Engineer: This site on the UPF0178 protein NCTC12905_00188, from Alphaproteobacteria, mixes a greasy helical surface with arginines and a loop of exposed backbone. How does an 80-residue minibinder cover the nonpolar part while satisfying the polar groups?

The target sequence is MRESQGTNIPIKSAITLLIDADACPVKDEVYRVMQRYQLKTFVVANRFFPLPDEPLIERVVVSGEFNCADDWIIEHVHEASVVITSDIPLAARVVKAGGFCLSPTGRIFDVNSIGQALAMRNLMEDLRGQGNITGGPRPFCRKDRSAFLSALDLVIQRLKRRGY

The starting binder is SERERFDELFEIAADLAFDEGGFPDEEPTEAEAEIMLRAVFLFMNAQSPAAKRYFEEHEEELAAEYRARIRERYRELAAQ

Folding the sequences together gives this model.
Amino acid sequence: MRESQGTNIPIKSAITLLIDADACPVKDEVYRVMQRYQLKTFVVANRFFPLPDEPLIERVVVSGEFNCADDWIIEHVHEASVVITSDIPLAARVVKAGGFCLSPTGRIFDVNSIGQALAMRNLMEDLRGQGNITGGPRPFCRKDRSAFLSALDLVIQRLKRRGY
Amino acid sequence: SERERFDELFEIAADLAFDEGGFPDEEPTEAEAEIMLRAVFLFMNAQSPAAKRYFEEHEEELAAEYRARIRERYRELAAQ
């Protein structure tokens, strides 16, 4: 009962987007969605690059040292945060911290699916270390962009239904 | 069915595996595609005892069919 009376905090926990931007292929898609919903958006990177002229978008430039972007994101994530990243270890930290996390390919991470993602990542790294897997990242395609837009919209709608 | 559940896990595993990379600059060689297939099956076997048993019972048939599916995924992703 008293906990429900303390829910004034929804104003403080407004929906926020955090982009792990250094290799993010869906920045433009995030910008379209954040403009539609008028959401504060942090673009976190270890280098400078152009951003839209939009008051709700904030540039966050971090050191290029290991995990600086990850650490900044984790320090600022909360229950109404949506983090966009392809970095599986970061996604695991976001889910543990209670935030939402999406990949650029439209995968929504939760406590169940993050375990599978970590397991495959570890398996692939083992195979690469043995010299069995070579080659780089897969191409990013139009189907991926559509899946990402749908996933992001779904997560935002879920948060709005919860009163954020 | 048991085959449908196996197919569902395969699709999840393949999505995860391709997201991790292993995409050559040119068409994948037979060896490259085979290693990707092996990664997918290793994952499936580790994730599901039922999938592991089903794989062991139907290994030759599944390997032949899913090898073709792995090559198809490479082609689909390259065409985009």

Analyst: All structures and binding changes here are computed, with no measurement to confirm them. Residues numbered above 80 are the target's; the others we discuss are the binder's. Initially, the binder's first helix lies against Met120 and Arg107, the following loop meets Gly136, and the second helix reaches Leu123 and Ile133. Each candidate is compared with the parent, the best design so far.

Engineer: Tighter or looser binding after isoleucine 12 to tyrosine and glycine 22 to proline?

Analyst: Looser, by prediction. In the first helix, Tyr12 hydrogen bonds to Gln116, which isoleucine only grazed. In the loop, Pro22 touches Ile133 and Gly135 but loses glycine's backbone bond to Gly136. Proline has no amide hydrogen to donate, which may outweigh the tyrosine's contribution.

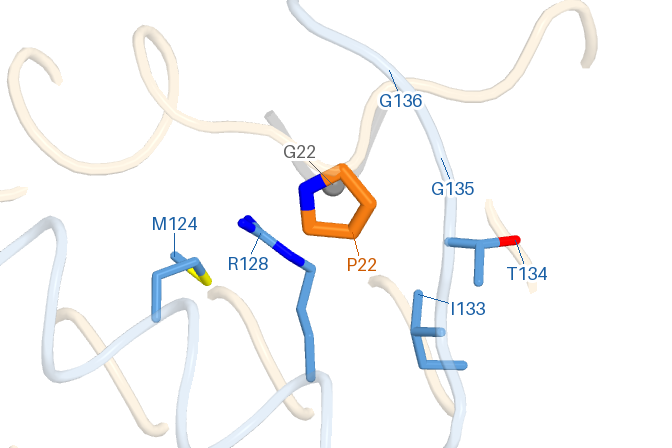
Glycine 22 to proline near target Ile133, Gly135 and Gly136, with the old residue gray, the new one orange and the target blue. Only one of the repeated predictions is pictured each time, with dashes for its possible hydrogen bonds; some don't hold up in repeat predictions, and the text doesn't count them.

Engineer: Characterise the binding outcome of glutamate 32 to aspartate with alanine 64 to glutamate.

Analyst: Improved predicted binding, so this becomes the parent. Glu32, in the second helix, only brushed Thr134; Asp32 has no lasting target contact, nor does either residue at 64 in the third helix. Elsewhere, Phe18 gains packing and a backbone bond with Arg138, and Gly22 bonds to Gly135, while Met36 leaves Met124. The loop may seat better, but the contacts don't explain how either replacement would cause that.

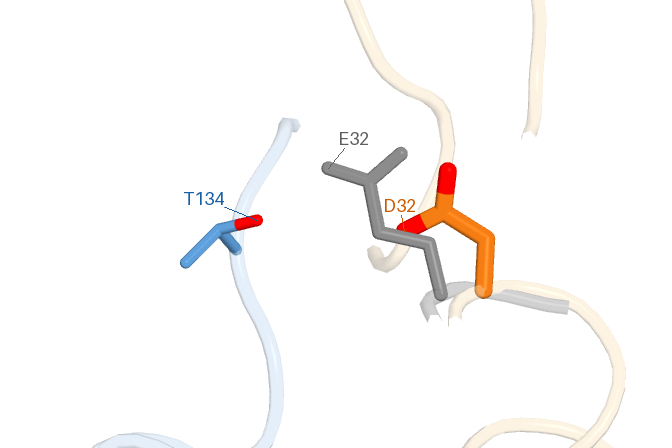
Glutamate 32 to aspartate beside target Thr134.

Engineer: Should leucine 16 to phenylalanine with glutamine 80 to leucine be considered a gain-of-binding variant?

Analyst: No, it is predicted to lose binding heavily. Leu16 nestles among Arg107, Gln116, Ala117 and Met120. Phenylalanine keeps those neighbours and reaches Ser113, but Gly22's bond to Gly135 disappears, so the ring may shift the binder. At the chain's end, Leu80 also gives up glutamine's contact with Cys141.

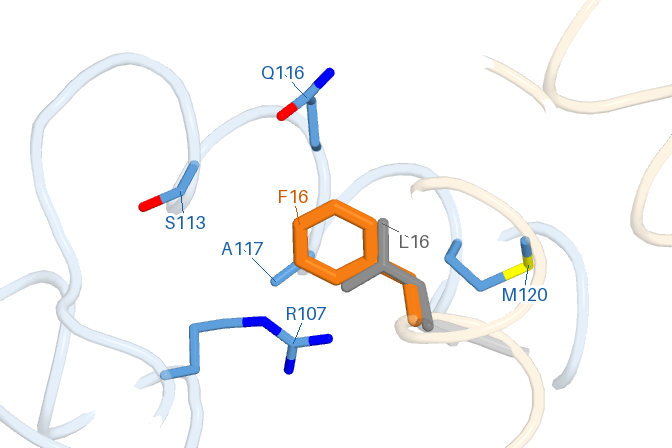
Leucine 16 to phenylalanine among target Arg107, Ser113, Gln116, Ala117 and Met120.

Engineer: Tighter or looser after proline 24 to arginine and leucine 77 to valine?

Analyst: Looser in the prediction. Pro24 skimmed Gly135, whereas arginine rests against Thr134. In the third helix, Val77 still meets Arg138. However, the backbone bonds from Phe18 to Arg138 and Gly22 to Gly135 vanish. Losing proline's rigidity or shortening the leucine could each unsettle that region.

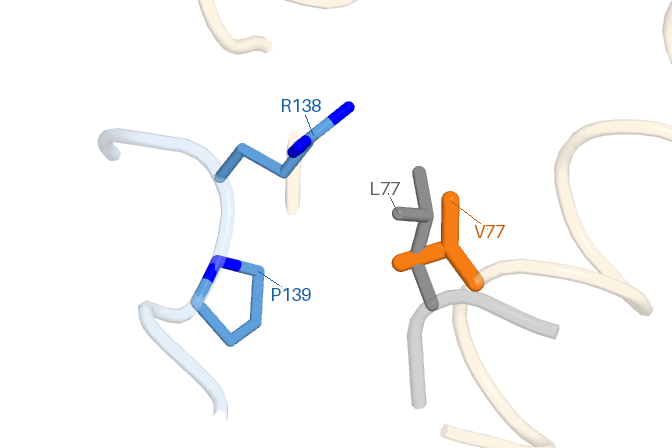
Leucine 77 to valine beside target Arg138 and Pro139.

Engineer: Characterise the outcome of leucine 16 to histidine with leucine 42 to valine.

Analyst: Severely impaired binding is predicted. His16 hydrogen bonds to Arg107 but loses leucine's contact with Gln116. Val42, in the second helix, still touches Leu123. Burying a polar ring against Met120 may cost more than the bond returns, and valine is both smaller and less suited to helices.

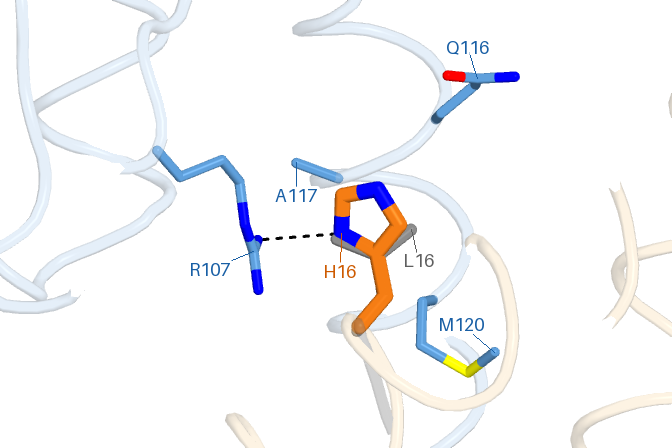
Leucine 16 to histidine among target Arg107, Gln116, Ala117 and Met120.

Engineer: Does phenylalanine 23 to glycine with phenylalanine 43 to valine gain binding?

Analyst: No, the predicted loss is large, and the candidate finds no reliable docked position. In the parent, Phe23 lies against Arg138 and Pro139 while its backbone bonds to Gly136; Phe43 covers Gln116, Ala119 and Met120. Removing both rings probably strips packing from separate parts of the interface.

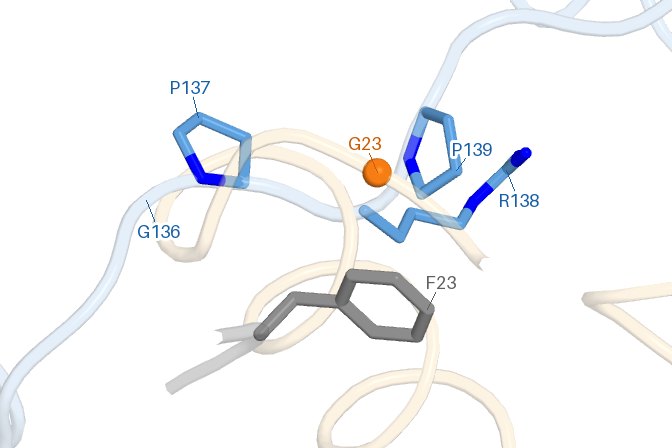
Phenylalanine 23 to glycine, overlaid on the parent's pose, beside target Gly136 through Pro139.

Engineer: Tighter or looser after alanine 17 to aspartate and phenylalanine 18 to methionine?

Analyst: Far looser, as modelled, with no trustworthy placement. Ala17 sat against Met120, an unwelcoming neighbour for a carboxylate. Phe18 lay along Arg138, and flexible methionine may replace its flat ring poorly. Either could be responsible.

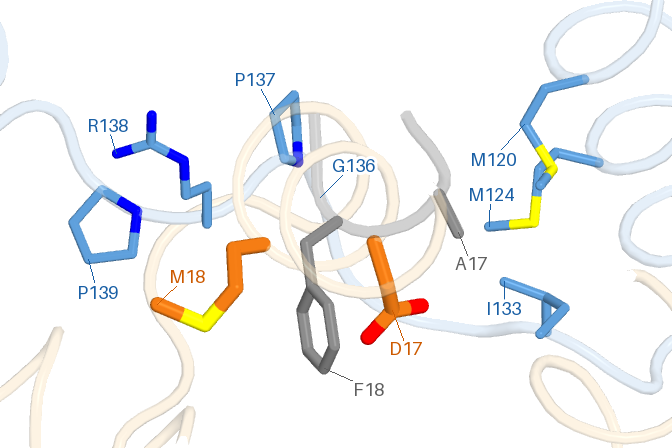
Alanine 17 to aspartate and phenylalanine 18 to methionine, overlaid on the parent's pose, near target Met120 and Arg138.

Engineer: Characterise the outcome of leucine 42 to phenylalanine with phenylalanine 43 to asparagine.

Analyst: Improved binding is predicted, making this the parent, with Asp32 and Glu64 retained. Phe42 takes over leucine's contact with Leu123. Asn43 drops the old ring's contact with Ala119 and keeps Met120, while hydrogen bonding to both the side chain and backbone of Gln116. Gln47 now touches Gln116, Met36 regains Met124, and Asp19 bonds to Thr105. Plausibly the ring suits the greasy leucine and the amide suits the glutamine, though their contributions can't be separated.

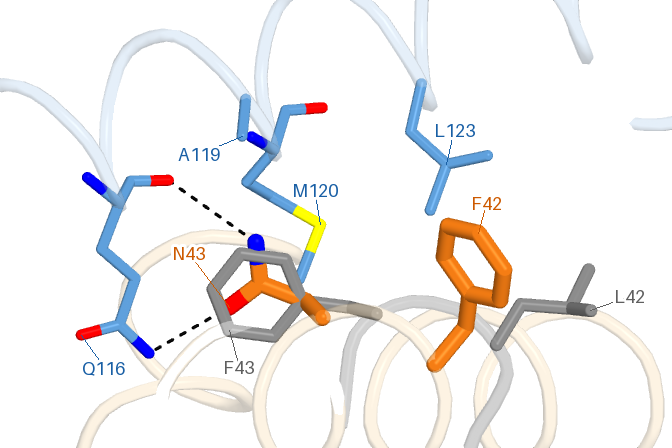
Leucine 42 to phenylalanine and phenylalanine 43 to asparagine against target Gln116, Ala119, Met120 and Leu123.

Engineer: Is glutamate 20 to tyrosine with asparagine 43 to phenylalanine a gain-of-binding variant?

Analyst: No, computed binding falls sharply. In the first helix, Tyr20 keeps glutamate's contacts with Arg121, Met124 and Arg128 and adds Ile88, Ala117 and Met120, but removes a negative charge near arginines. Phe43 recovers Ala119 and forfeits the hydrogen bonds to Gln116. The bonds from Asp19 to Thr105 and Gly22 to Gly135 also go. Extra packing apparently fails to repay the polar losses.

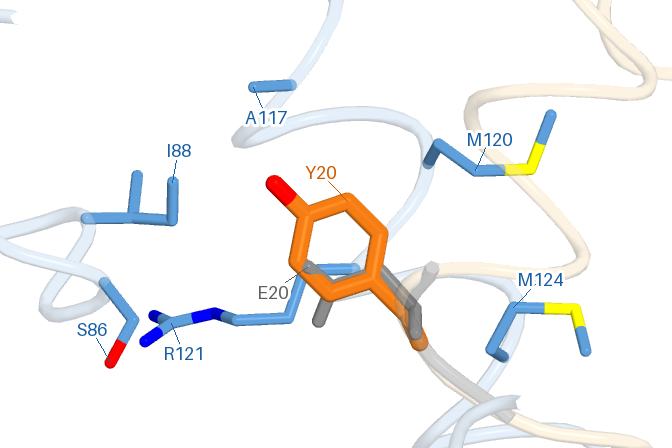
Glutamate 20 to tyrosine among target Ile88, Ala117, Met120, Arg121 and Met124.

Engineer: Tighter or looser after phenylalanine 18 to tyrosine and methionine 36 to isoleucine?

Analyst: Much looser, the prediction says. Tyr18 still lies along Arg138 but loses the backbone bond, and Phe23 loses its hold on Gly136 and Arg138. Ile36, in the second helix, keeps methionine's contact with Met124. The added hydroxyl or the branched isoleucine may push the loops out of register.

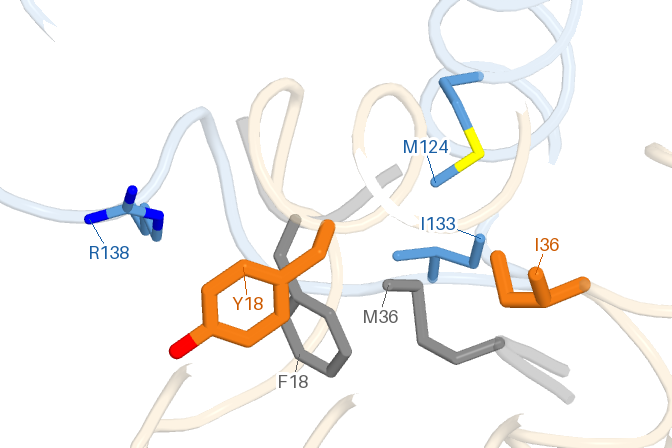
Phenylalanine 18 to tyrosine and methionine 36 to isoleucine near target Met124, Ile133 and Arg138.

Engineer: Characterise the outcome of phenylalanine 23 to serine with asparagine 43 to lysine.

Analyst: Greatly impaired predicted binding, without a credible docked arrangement. Serine is too small to cover Arg138 and Pro139 as the ring did. Lysine is unlikely to reproduce asparagine's short-range bonds to Gln116, and brings positive charge to an arginine-rich site.

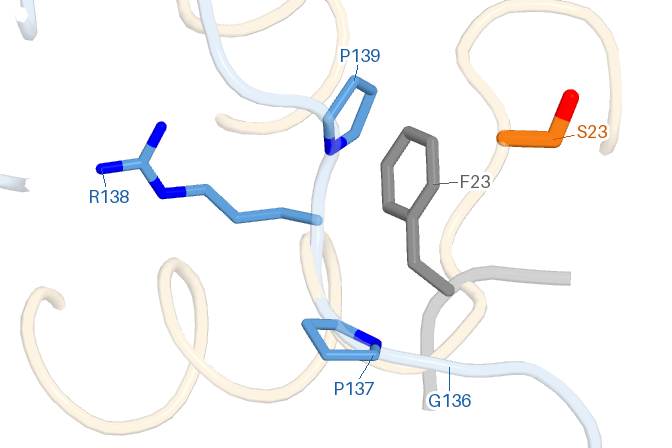
Phenylalanine 23 to serine, overlaid on the parent's pose, beside target Gly136 through Pro139.

Engineer: Does isoleucine 35 to arginine with asparagine 43 to aspartate gain binding?

Analyst: No, a large loss is predicted, and the binder's position is uncertain. Ile35, in the second helix, rested against Asn132 and Ile133, where arginine would put charge beside a nonpolar side chain. Aspartate matches asparagine's shape but cannot donate a hydrogen bond to Gln116's backbone carbonyl. Both are plausible causes.

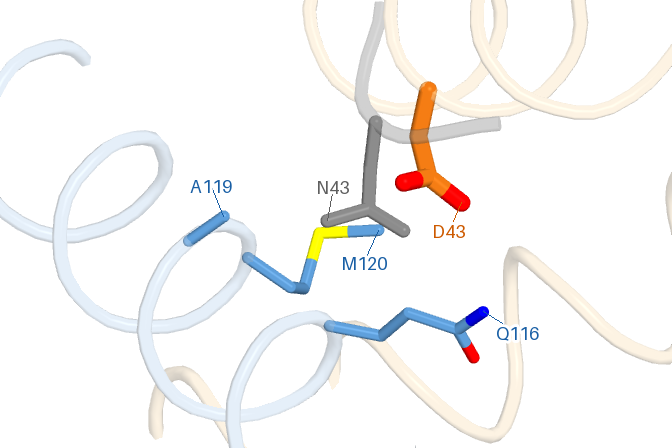
Asparagine 43 to aspartate near target Gln116, Ala119 and Met120.

Engineer: Tighter or looser after leucine 16 to tryptophan and alanine 17 to leucine?

Analyst: Predicted to be far looser, with no dependable model of the complex. Both original side chains touch Met120. Enlarging them together probably leaves the first helix too little room to settle there.

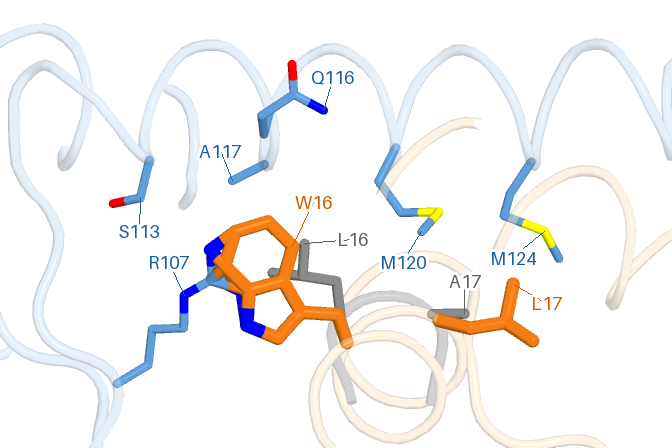
Leucine 16 to tryptophan and alanine 17 to leucine, overlaid on the parent's pose, near target Arg107, Gln116 and Met120.

Engineer: Characterise the outcome of leucine 16 to phenylalanine with glutamine 47 to methionine.

Analyst: Strongly impaired binding is expected. Phe16 again adds Ser113 to leucine's neighbours, while Met47, in the second helix, keeps Gln116 and adds Gly115. The contacts don't explain the drop. Still, Phe16 has now fared badly with different partners, which suggests a poor fit.

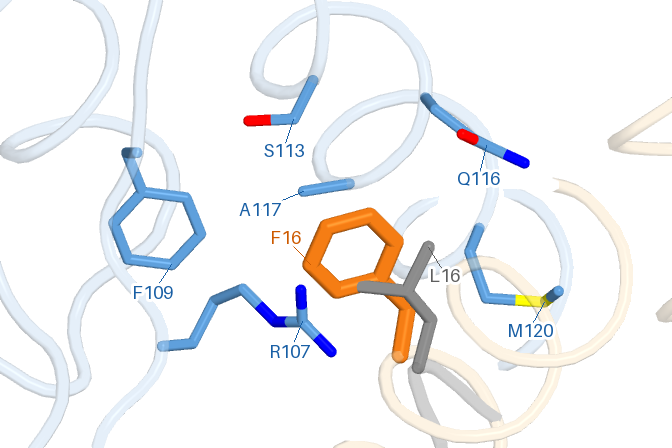
Leucine 16 to phenylalanine among target Arg107, Phe109, Ser113, Gln116 and Met120.

Engineer: Should leucine 16 to tyrosine with phenylalanine 23 to leucine count as gaining binding?

Analyst: No, predicted binding drops steeply, and no convincing pose emerges. Tyrosine puts another ring where leucine fitted between Arg107 and Met120. Leu23 stays nonpolar but lacks the flat face that met Arg138 and Pro139, so both may contribute.

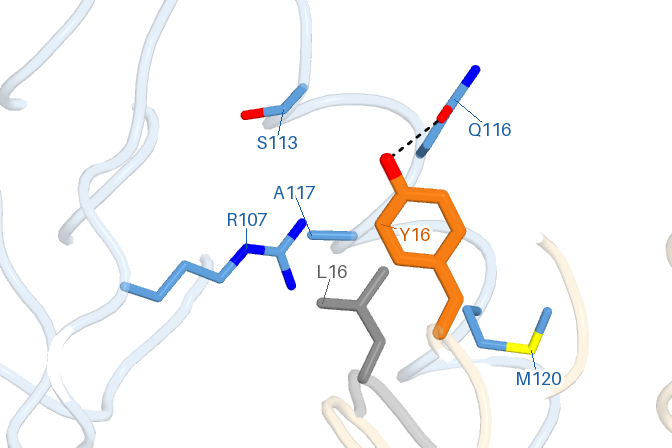
Leucine 16 to tyrosine, overlaid on the parent's pose, near target Arg107, Gln116, Ala117 and Met120.

Engineer: Tighter or looser after glycine 22 to alanine and glutamine 80 to glutamate?

Analyst: Much looser, by computation. Glu80 keeps Cys141 and adds a salt bridge to Lys143. Ala22 touches Ile133, Thr134 and Gly135 but loses glycine's backbone bonds to Gly135 and Gly136, and Phe18 comes off Arg138. Alanine retains the amide hydrogen that proline lacked, so the shared problem may be bulk or restricted backbone angles.

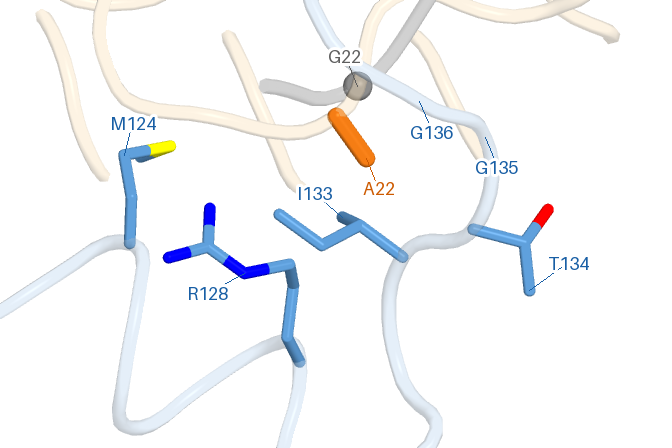
Glycine 22 to alanine beside target Ile133 through Gly136.

Engineer: Characterise the outcome of leucine 16 to aspartate with aspartate 19 to tryptophan.

Analyst: Heavily impaired binding is predicted. Asp16 forms a salt bridge with Arg107 and still touches Met120, but leaves Gln116 and Ala117. Trp19, also in the first helix, lies against Thr105, Arg138 and Phe140, surrendering aspartate's hydrogen bond to Thr105 and salt bridges to Arg107 and Arg138. Charge and nonpolar bulk seem better placed in the parent.

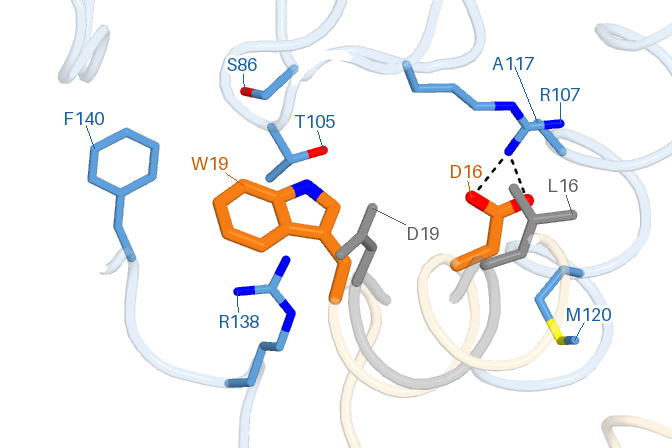
Leucine 16 to aspartate and aspartate 19 to tryptophan near target Thr105, Arg107, Met120, Arg138 and Phe140.

Engineer: Which design comes out best overall?

Analyst: The one carrying Asp32, Glu64, Phe42 and Asn43. It is predicted to bind better than the start, with a confidently modelled interface.

Its sequence is SERERFDELFEIAADLAFDEGGFPDEEPTEADAEIMLRAVFFNMNAQSPAAKRYFEEHEEELAEEYRARIRERYRELAAQ

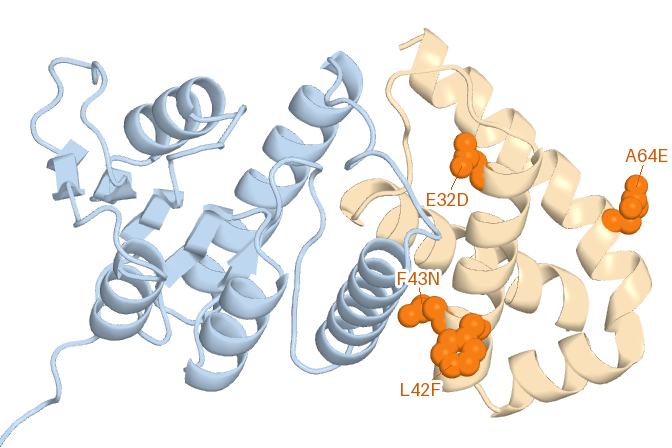
The whole final complex, with the target pale blue, the binder pale orange and the side chains that differ from the start as orange spheres.

Engineer: What does this target want from a binder?

Analyst: Replacements came in pairs, so individual preferences are inferences. Around the target's Met120, the predictions favor compact nonpolar side chains, Leu16 and Ala17. Ile35, Met36 and Phe42 extend that cover to Ile133, Met124 and Leu123. They favor Asp19 between Arg107 and Arg138, Glu20 near Arg121, and a neutral amide at 43 to bond with Gln116. Along the target's loop, they favor Gly22 for close backbone pairing, with Phe18 and Phe23 against Arg138.

They disfavor rings or charge at 16, a side chain at 22, smaller residues at 23 and charge at 43. Above all, they argue against adding contacts at the expense of the backbone hydrogen bonds to Gly135, Gly136 and Arg138.